The target is pyridoxal 5'-phosphate synthase subunit pyroA.

Target sequence: MAATNGASNDFTVKAGLAQMLKGGVIMDVVNAEQARIAEEAGAAAVMALERVPADIRAQGGVARMSDPSMIKEIMEAVTIPVMAKARIGHFVECQILEAIGVDYIDESEVLTPADNLYHVTKHNFKAPFVCGCRNLGEALRRISEGAAMIRTKGEAGTGDVVEAVKHMRTVNAEIARARAILQSSPDPEPELRAYARELEAPYELLREAAEKGRLPVVNFAAGGVATPADAALMMQLGCDGVFVGSGIFKSGDAKKRAKAIVQAVTHYKDPKVLAEVSQGLGEAMVGINVSHMKDEDKLAKRGW

Starting minibinder sequence: MNSRELFSLRTWIEYNSAAGKLSEEDLREIKAALEAFEEKLKKEYEADDLIFINLKFQIHFIINVLDQLIEQFR

Predicted starting complex, target first:
């Protein structure tokens, strides 16, 4: 990967670690038992957090990094990578997570931002970072700061995939515009530089995205993915994999639901498989219809 | 070998190759070991097993990294 901020060999290694998750499902788990179920269902990794996004939303207050002892228990329970969340800008939470040895850090809008001015300088850490985005400018800014993996923000904890779809289509359209400039203009550099200014994104990263026709790091779906069909939809829209909240573990048959979602991601182009795995899952998370939410209640607006 | 160990191995390969600590022979030995591990997994898992699919992808990813590094000795 070309240097986005003068990046070292370390960033290339971290981005490659994220690429090893392609085609996978990453599941929220709140304890060792759920982590084992996720691994047995074929999850590529787990996100360790003591309260799932739906519960964080319902409880209110200040959401912080999960208890390190709980994260360690999950790490001991499984053989797949374990991720954990830190508050936007909270570089000390990131230091703690790295010290306990998590495999990835998600600097996440799901937790209450700790810094309203700056994101963490992620190049300062050995652990690869995940960050959310709503659009290309946001994604490229996070990558510039050292994010090795992007995900849609969606609207976490709602079980409603509509915002994740919007974010992915927005990123796709913005990359397509940059690619059209690169491929069709007789003098593309000034036009791409102007577009980079419009997006508030680094030119070199925009040029790289245009050349590749995609983000220079993996881009996963997250935020409101509740069903096998939602997961397959996001994969068909071009996501490299899927994060699923813990609505899975509130059902009477969490293992069946988890496996169904992994199968849907693995076989996302095959409608017969999708139909088969969607049967008999019972009621999905009731969730929150995002069209009925007040703007101040939306988590995706956190971070910039 | 498990998934987390495969991720660690990939990191180890990249850093030690960049430091000049891995010969072409070393890279080929690691590749052969990964190929043998995949053959062991094929005996333990059905081809459509979701865990096997993930492990196979991870092994193939690392083998591709090794192939690129081996090519640099030409």
């Amino acid at each position: 990967m070309a240097a986005t901020n003068g990046a070292s060999n370390d960033f290339t290694v971290k981005a490659g670690l994220a690429q090893m998750l392609k085609g996978g499902v990453i599941m929220d788990v709140v304890n060792a038992e759920q982590a084992r179920i996720a691994e047995e269902a074929g999850a590529a990794a787990v996100m360790a957090l003591e309260r799932v996004p739906a519960d964080i939303r319902a409880q209110g207050g200040v959401a912080r990094m999960s208890d390190p002892s709980m994260i360690k228990e999950i790490m001991e329970a499984v053989t797949i990578p374990v991720m954990a969340k830190a508050r936007i800008g909270h570089f000390v939470e990131c230091q703690i997570l790295e010290a306990i040895g998590v495999d990835y850090i998600d600097e996440s809008e799901v937790l209450t931002p700790a810094d309203n001015l700056y994101h963490v300088t992620k190049h300062n850490f050995k652990a690869p970072f995940v960050c959310g985005c709503r659009n290309l400018g946001e994604a490229l800014r996070r990558i510039s700061e050292g994010a090795a993996m992007i995900r849609t923000k969606g609207e976490a904890g709602t079980g409603d995939v509509v915002e994740a779809v919007k974010h992915m289509r927005t990123v796709n359209a913005e990359i397509a515009r940059a690619r059209a400039i690169l491929q069709s203009s007789p003098d593309p550099e000034p036009e791409l530089r102007a577009y980079a200014r419009e997006l508030e994104a680094p030119y070199e990263l925009l040029r790289e995205a245009a050349e590749k026709g995609r983000l220079p790091v993996v881009n996963f779906a997250a935020g409101g993915v509740a069903t096998p069909a939602d997961a397959a939809l996001m994969m068909q829209l071009g996501c490299d994999g899927v994060f699923v909240g813990s609505g899975i573990f509130k059902s009477g048959d969490a293992k069946k639901r988890a496996k169904a979602i992994v199968q849907a991601v693995t076989h996302y182009k095959d409608p017969k498989v999708l139909a088969e795995v969607s049967q008999g899952l019972g009621e999905a998370m009731v969730g929150i219809n995002v069209s009925h939410m007040k703007d101040e209640d939306k988590l995706a607006k956190r971070g910039w | 070998m498990n998934s987390r160990e495969l991720f660690s191995l990939r990191t180890w390969i990249e850093y030690n190759s960049a430091a000049g600590k891995l010969s072409e022979e070393d890279l080929r030995e690691i590749k052969a070991a990964l190929e043998a591990f995949e053959e062991k997994l094929k005996k333990e898992y059905e081809a459509d097993d979701l865990i096997f699919i993930n492990l196979k992808f991870q092994i193939h990813f690392i083998i591709n990294v090794l192939d690129q590094l081996i090519e640099q000795f030409r």

All structures and binding outcomes described here were predicted by computation, and none was measured.

## Mutant 1: N54S

The N54S variant probably bound the target less well than the starting design. Asn54, in the binder's third helix, had made a hydrogen bond to the backbone of Gly42 in a target loop, whereas serine made no lasting contact with the target. Serine can also form hydrogen bonds, but it is shorter and presumably could not span the gap. The starting design remained the incumbent.

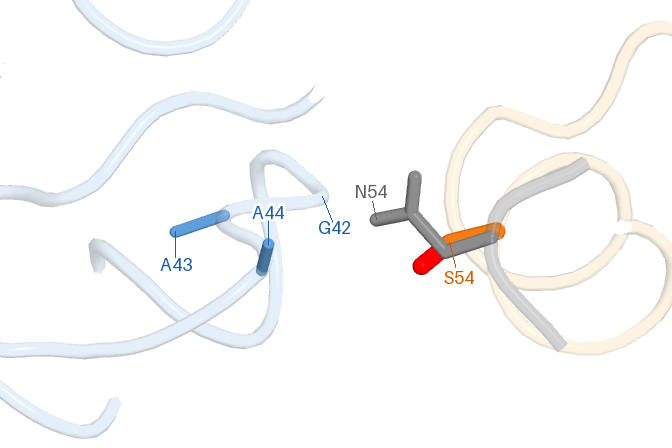
N54S near target Gly42, Ala43 and Ala44, with the old side chain in gray, the new one in orange and the target's residues in blue. Here and below, any dashes link polar atoms that lie close in one sampled model; the description keeps to bonds found in a majority of the models.

## Mutant 2: L50I

For L50I, binding was expected to be on par with the incumbent's. Leu50, also in the third helix, had rested against target Lys259, Val262 and Gln263. Isoleucine kept Val262 and Gln263 but exchanged Lys259 for Gly42 and Thr266, while the binder's neighbouring Ile51 lost touch with target Glu40. The change in branching seems to have traded one set of nonpolar contacts for a comparable one, and the mutation was not kept.

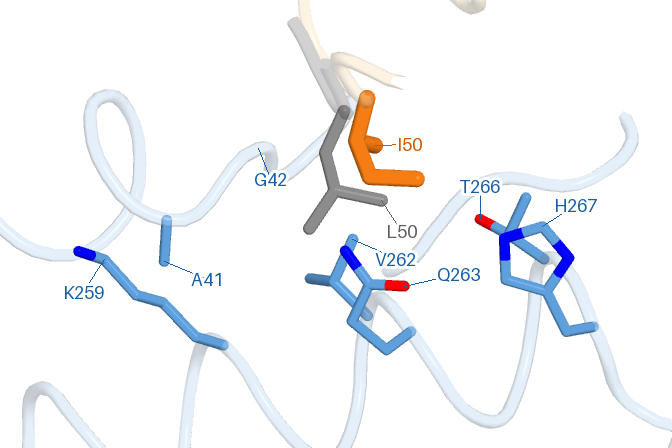
L50I among target Gly42, Lys259, Val262, Gln263 and Thr266.

## Mutant 3: S3H

Following S3H, the modelled complex was less stable. Ser3, at the start of the binder's first helix, lay against target Ile80, and histidine did the same. The difference appeared next door, where the binder's Arg4 gained contact with target Thr79 but lost its hydrogen bond to the backbone of Met75. The bulkier ring may have disturbed the arginine's seating without adding anything useful itself. Ser3 stayed.

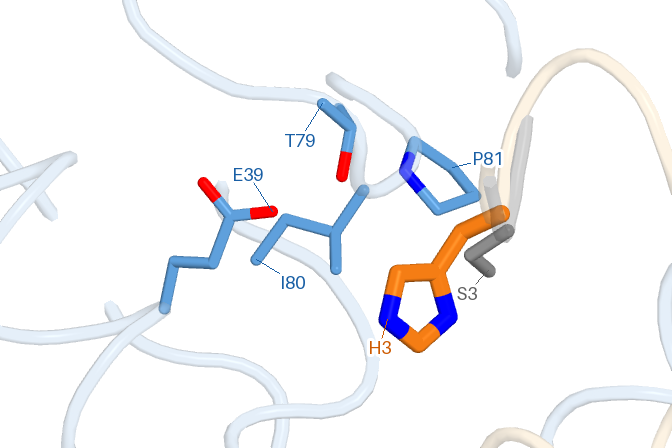
S3H beside target Thr79, Ile80 and Pro81.

## Mutant 4: L6M

The L6M variant was predicted to bind more weakly than the incumbent. Leu6, in the first helix, only grazed target Met20, as did the methionine that replaced it, so the contacts do not explain the loss. The mutation was dropped.

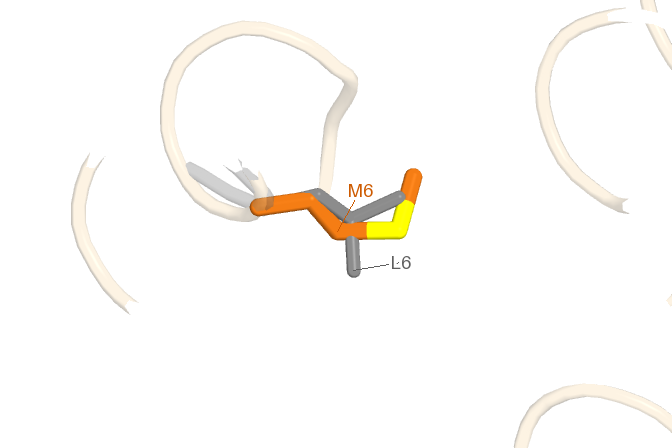
L6M, with no target residue close enough to be drawn.

## Mutant 5: L50Q

For L50Q, binding was expected to be stronger than the incumbent's. Leucine had offered only a nonpolar surface to target Lys259, Val262 and Gln263. Glutamine lay against Gly42 and Val262 and formed hydrogen bonds with Gln263 and Thr266, while the binder's Ile51 again lost its contact with target Glu40.

The isoleucine mutant is a useful comparison, since it reached the same target residues and also gave up the Glu40 contact, with no predicted benefit. The improvement therefore probably came from the amide, which could pair with polar groups on this target helix as neither hydrocarbon side chain could. L50Q became the incumbent.

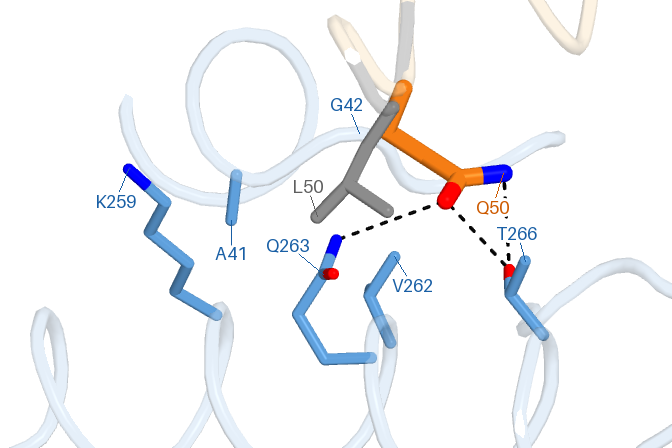
L50Q with target Gly42, Lys259, Val262, Gln263 and Thr266.

## Mutant 6: F7M

Following F7M, the modelled complex was about as stable as the incumbent's. Phe7, in the first helix, sat in a hydrophobic patch formed by target Leu17, Met20, Leu21, Pro81 and Tyr104. Methionine kept all of these partners except Tyr104. A large, flexible nonpolar chain evidently filled the site about as well as an aromatic ring. With nothing gained, Phe7 was retained.

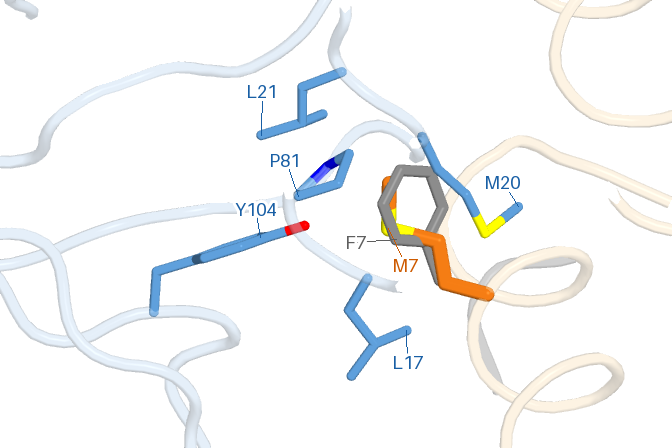
F7M against target Leu17, Met20, Leu21, Pro81 and Tyr104.

## Mutant 7: F7K

The F7K variant was predicted to bind far worse. Phenylalanine had nestled among the target's Leu17, Met20, Leu21, Pro81 and Tyr104, but with lysine the binder could not be placed reliably, so no new contacts can be described. Lysine is similar in length to the tolerated methionine, which points to its charge as the likely problem. Burying an ammonium group means stripping away its water, and this patch offers no acidic partner in return. The mutation was discarded.

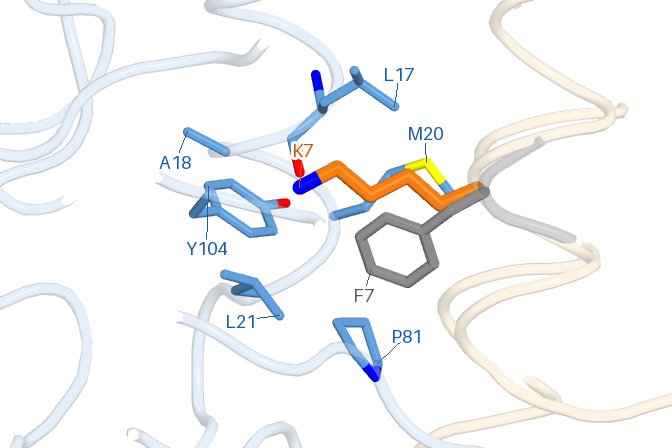
F7K laid onto the earlier design's pose, near target Leu17, Met20, Leu21, Pro81 and Tyr104.

## Mutant 8: N54S with Gln50 in place

For N54S, now made on the L50Q incumbent, binding was again expected to be weaker. The hydrogen bond to the backbone of target Gly42 disappeared, and serine found no steady partner. This time the binder's Gln50, a helical turn away, also lost its contact with Gly42 and its hydrogen bond to target Gln263, although it still touched the latter. Asn54 may thus both hold the target loop and help position Gln50. It was kept.

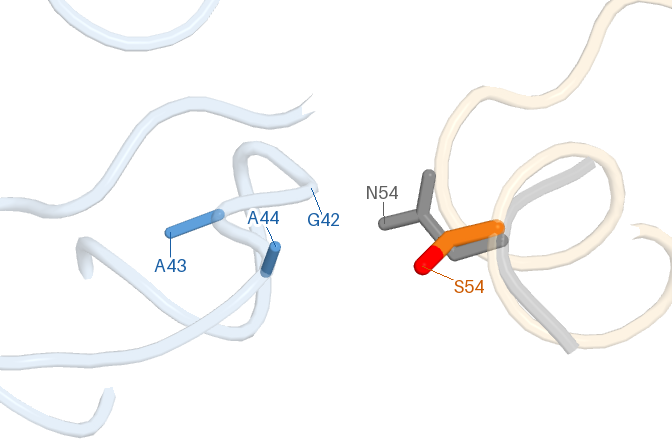
N54S in the Gln50 background, near target Gly42, Ala43 and Ala44.

## Mutant 9: I62Y

Following I62Y, the modelled complex was much less stable. Ile62, further along the third helix, had leaned on target Met20, which the binder's Phe7, Arg10, Phe57, Gln58 and Phe61 also surrounded. Tyrosine made no persistent contact with the target, and the only gain was a distant one, between the binder's Arg4 and target Ile80. The long, rigid ring may not have fitted this crowded spot, though the lost contact alone hardly accounts for so large an effect. Ile62 stayed.

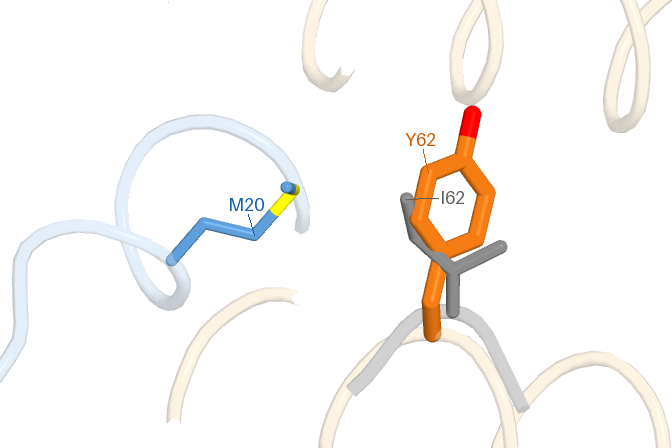
I62Y beside target Met20.

## Mutant 10: R10E

The R10E variant probably bound about as well as the incumbent. The binder's Arg10, in the first helix, had stretched along target Val13, Gly16 and Met20 and made a hydrogen bond to the backbone of Val13. Glutamate lost that bond and touched only Leu17 and Met20. Since reversing the charge made so little difference, neither the positive charge nor the hydrogen bond appeared essential on this largely nonpolar face. The incumbent was unchanged.

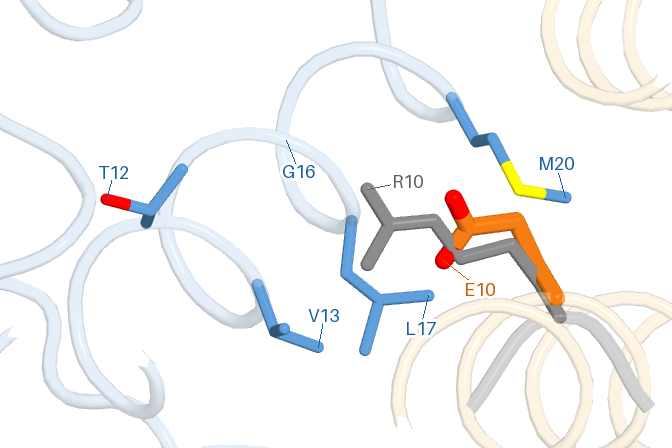
R10E along target Val13, Gly16, Leu17 and Met20.

## Mutant 11: R4Q

For R4Q, binding was expected to be far weaker than the incumbent's. The binder's Arg4 had formed hydrogen bonds to the backbone of target Met75, Val78 and Ile80, along with a salt bridge to Asp103. Its own main chain was bonded to that of target Thr79. Glutamine kept the main-chain link and the bond to Ile80, and lay against Thr79, Ile80 and Pro81, but it lost Met75, Val78 and Asp103.

Arginine's long chain ends in a charged group that can donate hydrogen bonds to backbone carbonyls while pairing with a carboxylate. A shorter, neutral amide apparently could not do both jobs, so Arg4 was retained.

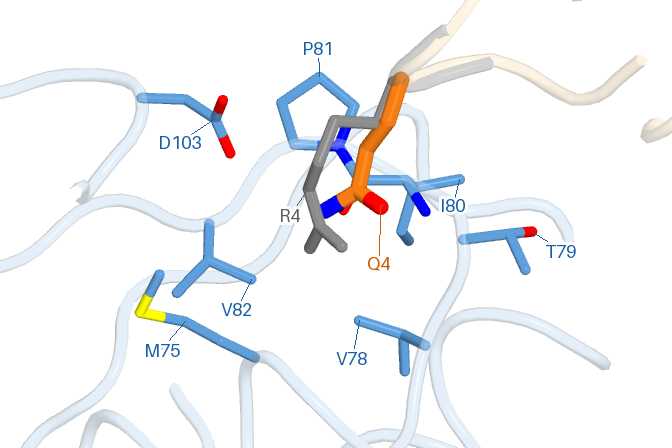
R4Q with target Met75, Val78, Thr79, Ile80, Pro81 and Asp103.

## Mutant 12: A18S

Following A18S, the modelled complex was about equally stable. The binder's Ala18, late in the first helix, had only brushed target Asn5 and Ser8, and serine similarly brushed Asn9. A small change at the rim would be expected to matter little.

At the other end of the helix, the binder's Arg4 exchanged its hydrogen bonds to target Val78 and Ile80 for nonpolar contact with Thr79, Ile80 and Pro81. It kept the Met75 bond and the Asp103 salt bridge, hinting that these may be the more important part of its grip. The mutation was not carried forward.

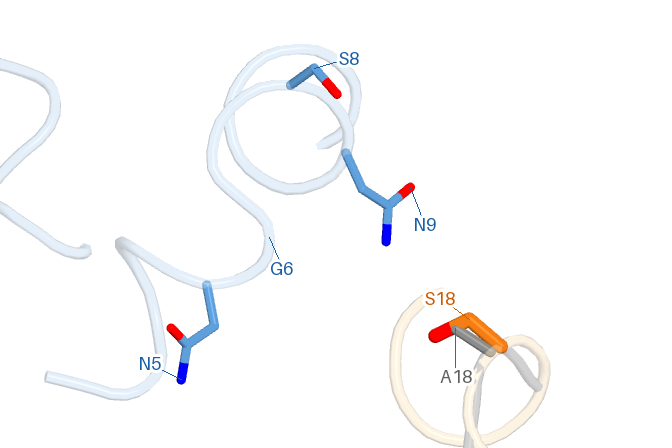
A18S near target Asn5, Ser8 and Asn9.

## Mutant 13: F61Y

The F61Y variant was predicted to bind about as well as the incumbent. Phe61, in the third helix, covered target Gly16, Gln19 and Met20, and tyrosine covered the same residues without gaining a hydrogen bond. Elsewhere, the binder's Arg4 sat less snugly against target Asp103 but kept its salt bridge. The ring seems to have done the work, with the hydroxyl merely tolerated. Phe61 stayed.

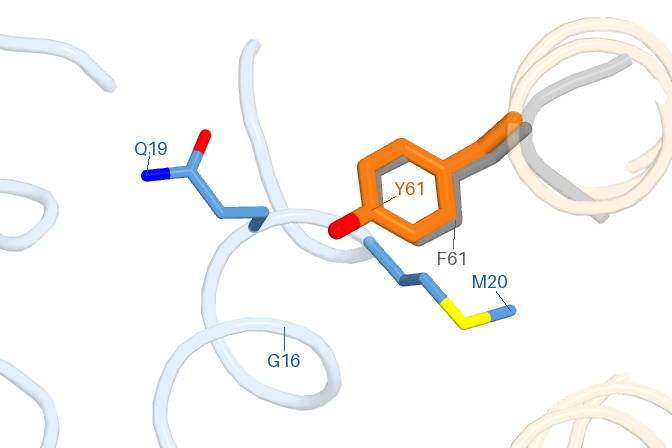
F61Y over target Gly16, Gln19 and Met20.

## Mutant 14: R10Y

For R10Y, binding was expected to be stronger than the incumbent's. Tyrosine gave up arginine's hydrogen bond to the backbone of target Val13, but it kept the contacts with Val13, Gly16 and Met20 and added Leu17. Glycine has no side chain, so Gly16 leaves a shallow hollow in the target helix that suits a flat ring. Arginine and glutamate had each covered only part of this surface, and tyrosine probably gained by covering it more fully without bringing a charge. R10Y was carried forward.

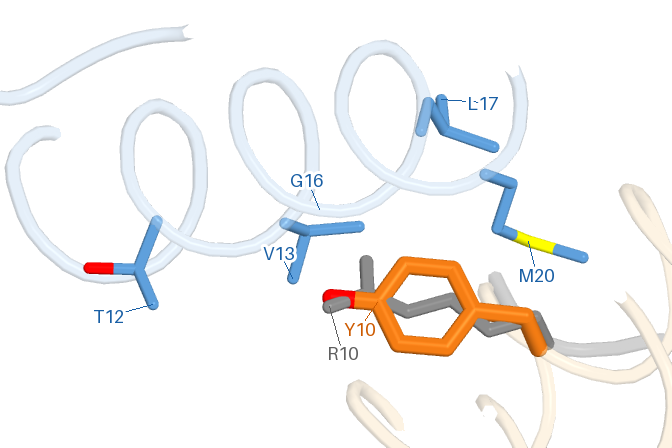
R10Y along target Val13, Gly16, Leu17 and Met20.

## The final design

The best design overall was R10Y/L50Q, which had a confidently modelled interface and was predicted to bind better than the starting design.

Final sequence: MNSRELFSLYTWIEYNSAAGKLSEEDLREIKAALEAFEEKLKKEYEADDQIFINLKFQIHFIINVLDQLIEQFR

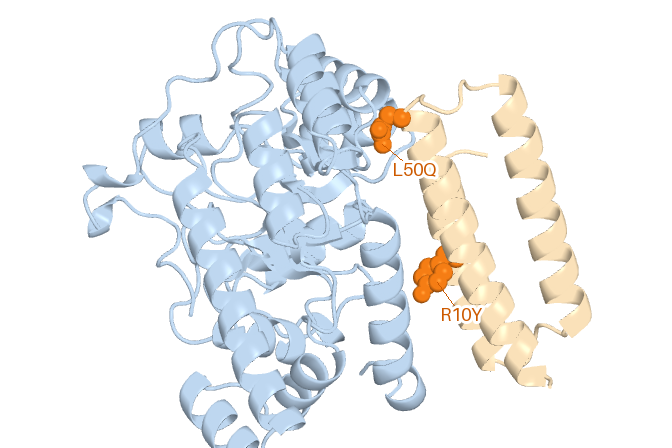
The whole final complex, with the target in pale blue, the binder in pale orange and the mutated side chains, Tyr10 and Gln50, as orange spheres.

## What this target wants from a binder

The predictions favored nonpolar coverage of the target surface around Val13, Gly16, Leu17, Met20 and Leu21. On the binder, this meant a large hydrophobic residue at position 7 (phenylalanine or methionine), tyrosine at 10, either phenylalanine or tyrosine at 61, and isoleucine at 62. The binder's Tyr15 and Phe57 also lay in the interface, but neither was varied.

Around that centre, the predictions favored polar side chains long enough to reach their partners. Binder position 4 called for arginine, to engage target Asp103 and the backbone from Met75 to Ile80. Glutamine at 50 paired with target Gln263 and Thr266, and asparagine at 54 with the backbone of target Gly42.

The changes to avoid, on these predictions, were above all lysine at binder position 7, tyrosine at 62 and glutamine at 4. Serine at 54, histidine at 3 and, for reasons that remained unclear, methionine at 6 were also unfavorable.